# Side-chain swaps in a minibinder against an archaeal DUF559 protein

Target, a DUF559 domain-containing protein from Archaea: MKGMDSKEADKLEGITSELSRRGVIVLMHRPTRWGYVVDAVIPSSKIVILKMPDLTKQARVAISQFRDMINRLEGDGYQVMVIPKSYMDEAQVKAFCDRIASVPAPATA

Starting binder, 74 residues: MYSEEALARYERMKGGLPEEPRERLRRLLEKARAKGNSDALDLIILIAYIHESNGPDSPEFNEAMKVLEELADE

Predicted complex (target, then binder):
Amino acid sequence: MKGMDSKEADKLEGITSELSRRGVIVLMHRPTRWGYVVDAVIPSSKIVILKMPDLTKQARVAISQFRDMINRLEGDGYQVMVIPKSYMDEAQVKAFCDRIASVPAPATA
Amino acid sequence: MYSEEALARYERMKGGLPEEPRERLRRLLEKARAKGNSDALDLIILIAYIHESNGPDSPEFNEAMKVLEELADE
């Protein structure tokens, strides 16, 4: 089964590679002032990318903490985008990056 | 609390959903509200966040819906 595992290895890497190809600066694994470490930040548009947490029935606290993190990030002026745990093909990666490009720039003059 | 917020979020997003997932989510929301299932209601609110930020046709939405179905059956 050649190459299947490598194609599913890291959806975050696929997205960041496509953004880099488009000339978008992406900062990885950035700590926040609340102690959360976000998966990626796009400073130019104030977008945070988070991986979807484990949503198993034993993860109630993790779901609540994830919602709390999103609320805090949005309160600080960020827009949060979530990537799935399931596989994303090249078209889905490009579509996700297109949505990022569609986010309005922060209010700056 | 969660019950009211989850309903409001569903009402906002339902127009952007295809008929099948919209009906399924409505049924799961009603089940969770009837049982007082706070975990399911919390997940519905998160699903609304995902739908609003990532768009209506997303793998993350479908994955979260699958987990919600399992959670609501407990």
């Amino acid at each position: 089964m050649k190459g299947m595992d490598s194609k599913e290895a890291d959806k975050l890497e696929g997205i960041t590679s496509e953004l880099s190809r488009r000339g978008v600066i992406v900062l990885m694994h950035r700590p926040t002032r609340w102690g959360y470490v976000v998966d990626a930040v796009i400073p130019s548009s104030k977008i945070v990318i988070l991986k979807m947490p484990d949503l198993t029935k034993q993860a109630r606290v993790a779901i609540s903490q994830f919602r709390d993190m999103i609320n805090r990030l949005e309160g600080d002026g960020y827009q949060v985008m979530v990537i799935p745990k399931s596989y994303m093909d090249e078209a889905q990666v490009k579509a996700f990056c297109d949505r990022i490009a569609s986010v309005p720039a922060p209010a700056t003059a | 609390m969660y019950s009211e917020e989850a309903l409001a979020r569903y009402e906002r997003m339902k127009g952007g959903l295809p008929e099948e997932p919209r009906e399924r989510l409505r049924r799961l929301l009603e089940k969770a509200r009837a049982k007082g299932n706070s975990d399911a209601l919390d997940l519905i609110i998160l699903i609304a966040y995902i739908h609003e930020s990532n768009g209506p046709d997303s793998p993350e939405f479908n994955e979260a819906m699958k987990v919600l179905e399992e959670l609501a059956d407990e």

The target's site combined a helical face (R60, I63, S64, F66, R67, I70, N71, E74), a strand (V80 to V82) and loops bearing M52, L55, K57 and P84. The binder met it mainly through helices 3 and 4. Binding was never measured; all structures and outcomes here are computed predictions.

1. Predicted affinity stayed about the same with D to A at position 42, in helix 3. Alanine gave up a salt bridge to target R67 and only grazed that residue and I63. New contacts with target K85 and R60 may have compensated. The starting binder remained the current lead.

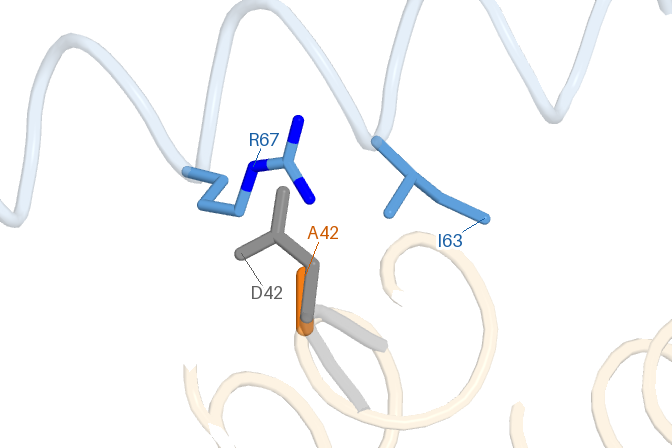
D to A at position 42 beside target I63 and R67, with the old side chain gray, the new orange and target residues blue. Dashes in these pictures mark polar contacts in a single prediction; a bond that most other predictions lack is treated as absent in the text.

2. The next design, A to E at position 64 in helix 4, was modelled as a looser binder than the current lead. Alanine had brushed target L55, whereas the variant could not be placed reliably. A longer, charged side chain may have suited that nonpolar neighbor poorly.

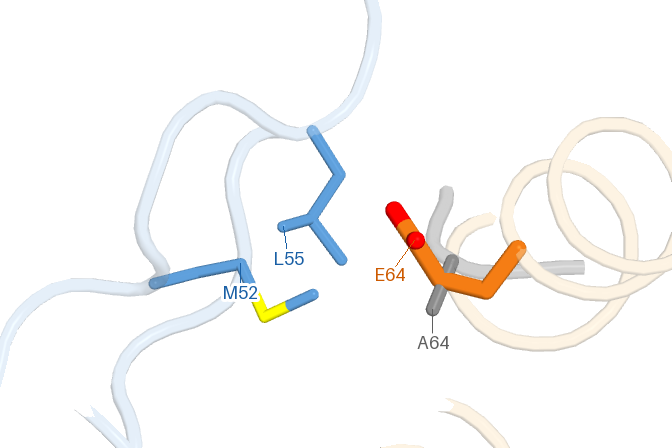
A to E at position 64, with target M52 and L55.

3. The expected effect of N to K at position 54, in helix 3, was weaker binding. Asparagine had hydrogen-bonded to the backbone of target V82 and, through its own backbone, to target R99. Lysine yielded no dependable complex, perhaps because its charge sat badly against the largely nonpolar strand.

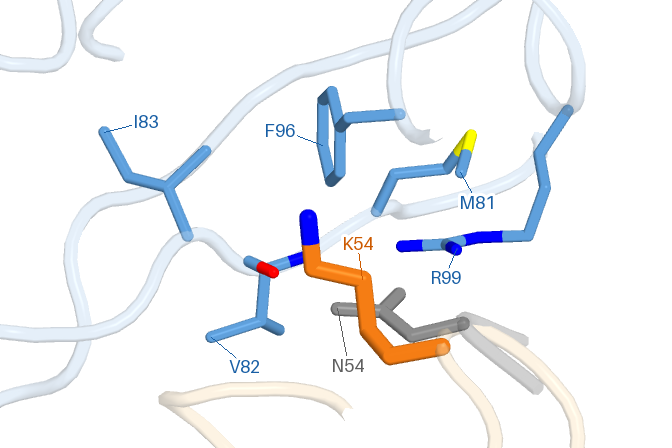
N to K at position 54, overlaid on the earlier pose near target V82 and R99.

4. Predicted affinity hardly moved with D to E at position 39, in helix 3. Aspartate had rested against target R60 in a salt bridge, while the longer glutamate made only glancing contact, suggesting that this pairing contributed little.

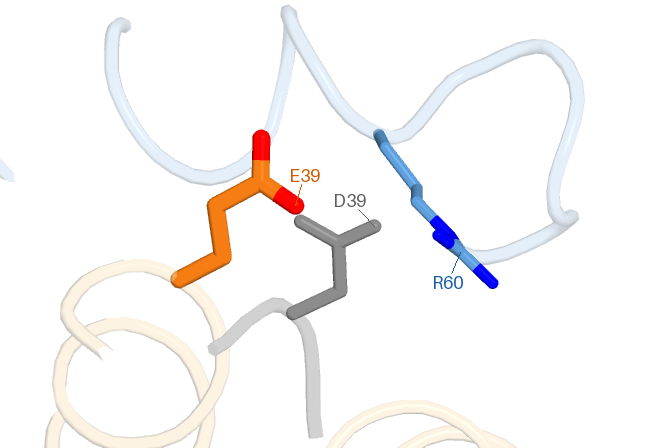
D to E at position 39, with target R60.

5. With L to F at position 71, in helix 4, the binder was computed to hold more tightly. Leucine had made no consistent contact; the larger ring lay against target R60 and I63, plausibly covering their nonpolar surfaces. Although binder L43 and I45 lost contact with target L55 and R67, respectively, this design became the current lead.

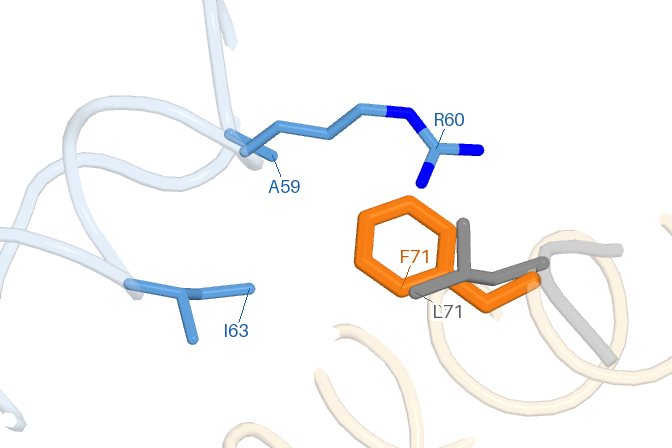
L to F at position 71, with target A59, R60 and I63.

6. Swapping N to H at position 54 was expected to weaken binding. In the current lead, asparagine now leaned on target P84. Histidine left the binding arrangement uncertain, and its rigid, polar ring may have matched that proline poorly.

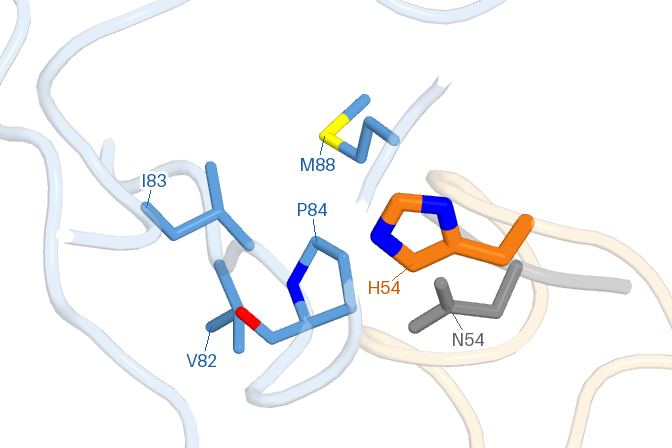
N to H at position 54, with target V82, I83 and P84.

7. Predicted affinity rose with Y to K at position 49, in helix 3. Tyrosine had touched target I70 and V80 and hydrogen-bonded to target E74. Lysine kept that packing, added target V82 and formed a salt bridge with the glutamate, a plausible fit for a hydrocarbon stem with a charged tip. Binder Y2 also gained a hydrogen bond to target R67, as did binder E5 and R9 to target N71. The swap was carried forward.

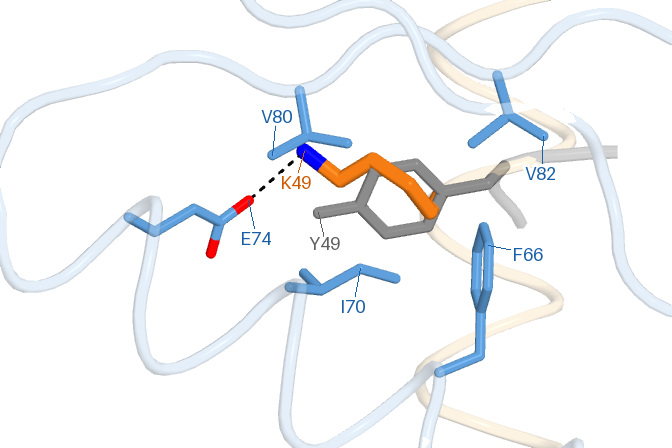
Y to K at position 49, with target I70, E74, V80 and V82.

8. The design with S to L at position 53, in helix 3, was modelled as a looser binder. Serine had nestled against target M81 and V82, hydrogen-bonding to the latter's backbone. Leucine, lacking a hydroxyl, made only a bond from its own backbone to target R99. The hydrogen bonds from binder Y2, E5 and R9 disappeared too.

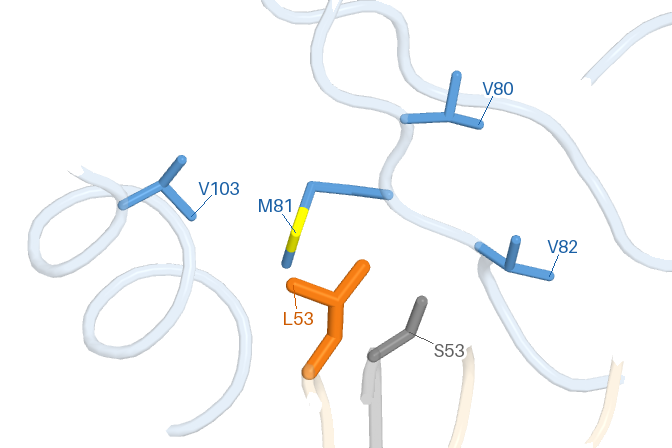
S to L at position 53, with target V80, M81 and V82.

9. Swapping Y to D at position 2, in the opening loop, left expected binding essentially unchanged. A salt bridge to target R67 replaced a hydrogen bond and packing there. Any benefit may have been offset as binder E5 approached the like-charged target E74 and binder R9 lost its bond to target N71. Tyrosine was retained.

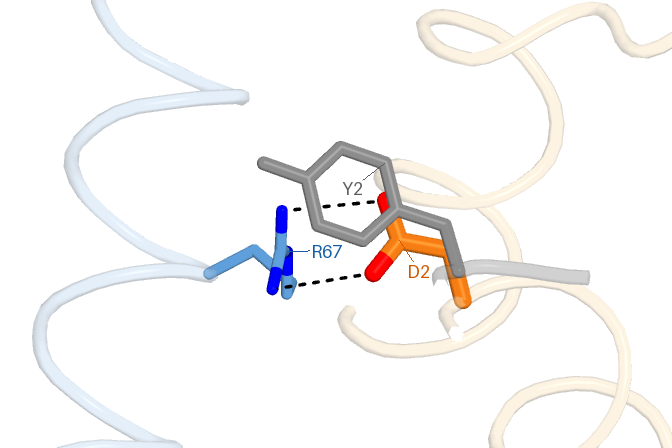
Y to D at position 2, with target R67.

10. Predicted affinity fell sharply with S to F at position 53. Where serine had fitted against target M81 and V82, phenylalanine produced no trustworthy placement. The ring was probably too bulky for so close an approach to the strand.

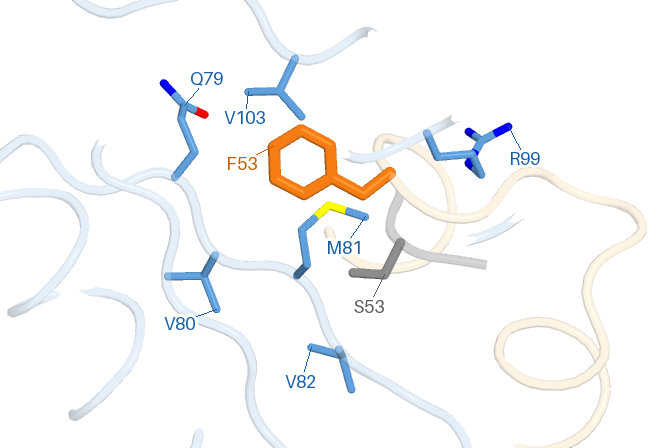
S to F at position 53, with target M81, V82 and R99.

11. With N to L at position 54, the binder was computed to hold far more tightly. Leucine lay against target P84 as asparagine had, but a nonpolar side chain presumably suited the proline better. Binder A64 gained contact with target L55, while hydrogen bonds to target N71 and S86 were lost and binder E5 neared the like-charged target E74. These mixed changes did not explain the size of the gain. This design became the current lead.

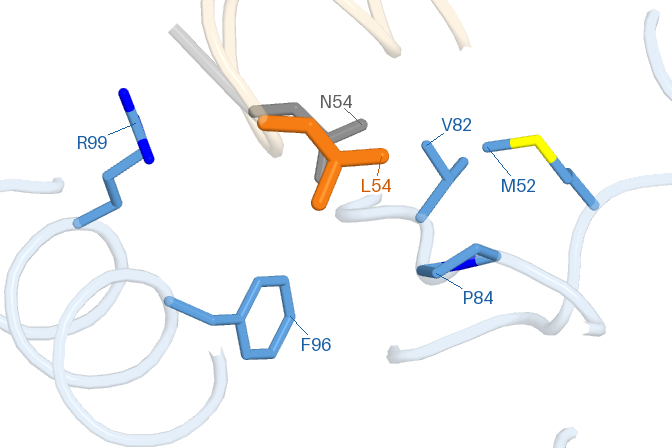
N to L at position 54, with target M52, V82, P84 and F96.

12. The expected effect of E to A at position 52, in helix 3, was much weaker binding. Glutamate had only skimmed target V80, M81 and R99; alanine's backbone hydrogen-bonded to that arginine. Binder D42 lost its hold on target S64, but the contacts offered no clear reason for so large a drop.

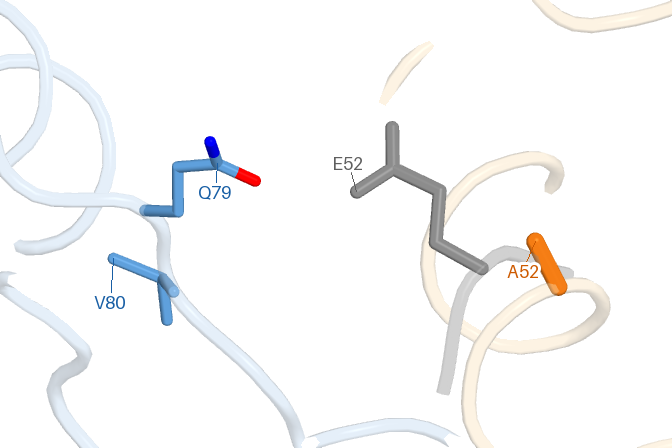
E to A at position 52, with target Q79 and V80.

13. Predicted affinity dropped steeply with S to Y at position 53. Tyrosine reached target M81 and R99 but lost serine's bond to the backbone of target V82. Despite new contacts nearby, binder Y2 and E5 let go of target R67 and N71. A hydroxyl on a large ring apparently could not stand in for serine's.

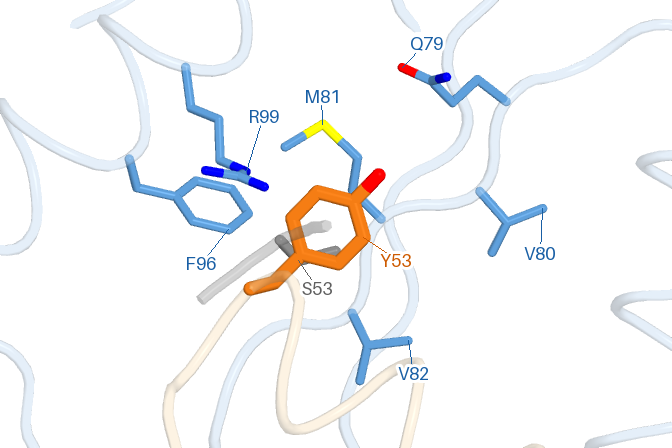
S to Y at position 53, with target M81, V82 and R99.

14. The design with E to M at position 74, the binder's last residue, was modelled as about equal to the current lead. Methionine traded a salt bridge with target R60 for packing against target K57 and R60, seemingly an even exchange. Glutamate was kept.

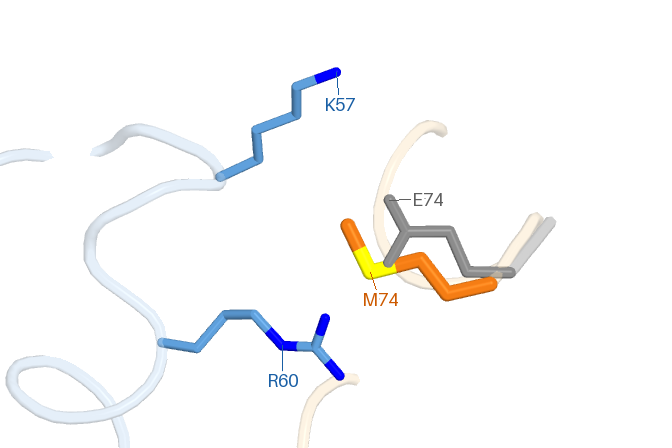
E to M at binder position 74, with target K57 and R60.

15. Swapping E to D at position 52 made little difference to expected binding. Aspartate still lightly touched target M81 and R99, though no longer V80, and binder E60 regained a hydrogen bond to target S86. Set beside the alanine result, this suggested that negative charge mattered, perhaps by attracting target R99. The swap was not adopted.

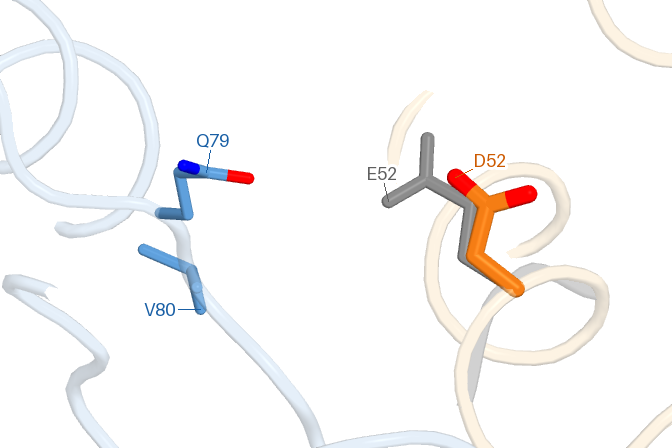
E to D at position 52, with target Q79 and V80.

16. Predicted affinity fell greatly with D to W at position 42. Aspartate had hydrogen-bonded to target S64 and paired with target R67; tryptophan instead spread over target I63, F66, R67 and I70. Its bulk may have disturbed the surrounding polar network: binder D39 took up the arginine, binder Y2 switched to target N71, and binder E5 and R9 lost their bonds to target N71 and E74.

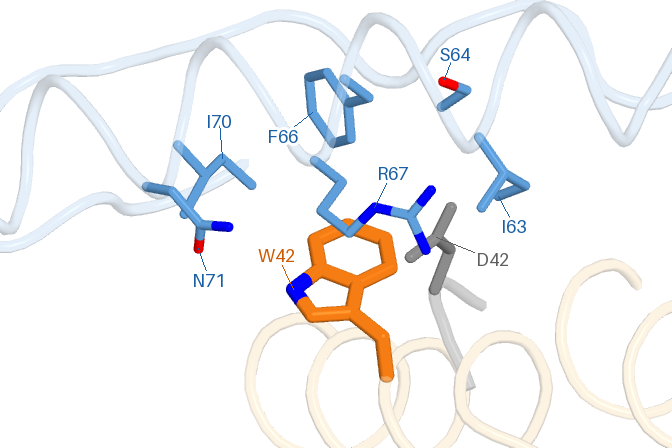
D to W at position 42, with target I63, S64, F66, R67 and I70.

The best overall was design 11, predicted to bind far more tightly than the start. It combined L to F at position 71, Y to K at position 49 and N to L at position 54, and its interface was modelled with confidence.

Final sequence: MYSEEALARYERMKGGLPEEPRERLRRLLEKARAKGNSDALDLIILIAKIHESLGPDSPEFNEAMKVLEEFADE

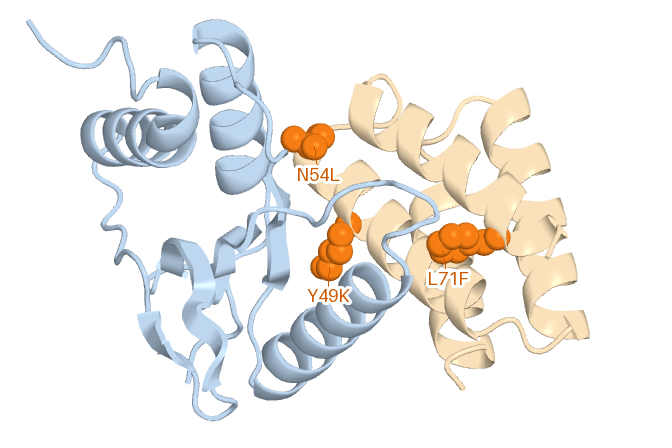
The final complex, with the target pale blue, the binder pale orange and the swapped side chains as orange spheres.

The predictions favored a nonpolar core, with binder L43, L46 and I50 against target M52, P53, I63 and F66. Around it, they preferred an aromatic ring at position 71 over target R60 and I63, leucine at 54 against target P84, and lysine at 49 crossing target I70 and V80 to reach E74. Position 53 did best as a small serine bonded to the target strand, and position 52 as either acidic residue. The binder's salt bridges at 39, 42 and 74 each appeared dispensable in the design where they were tested. The predictions argued against large side chains at binder position 53, tryptophan at 42, alanine at 52, lysine or histidine at 54, and glutamate at 64.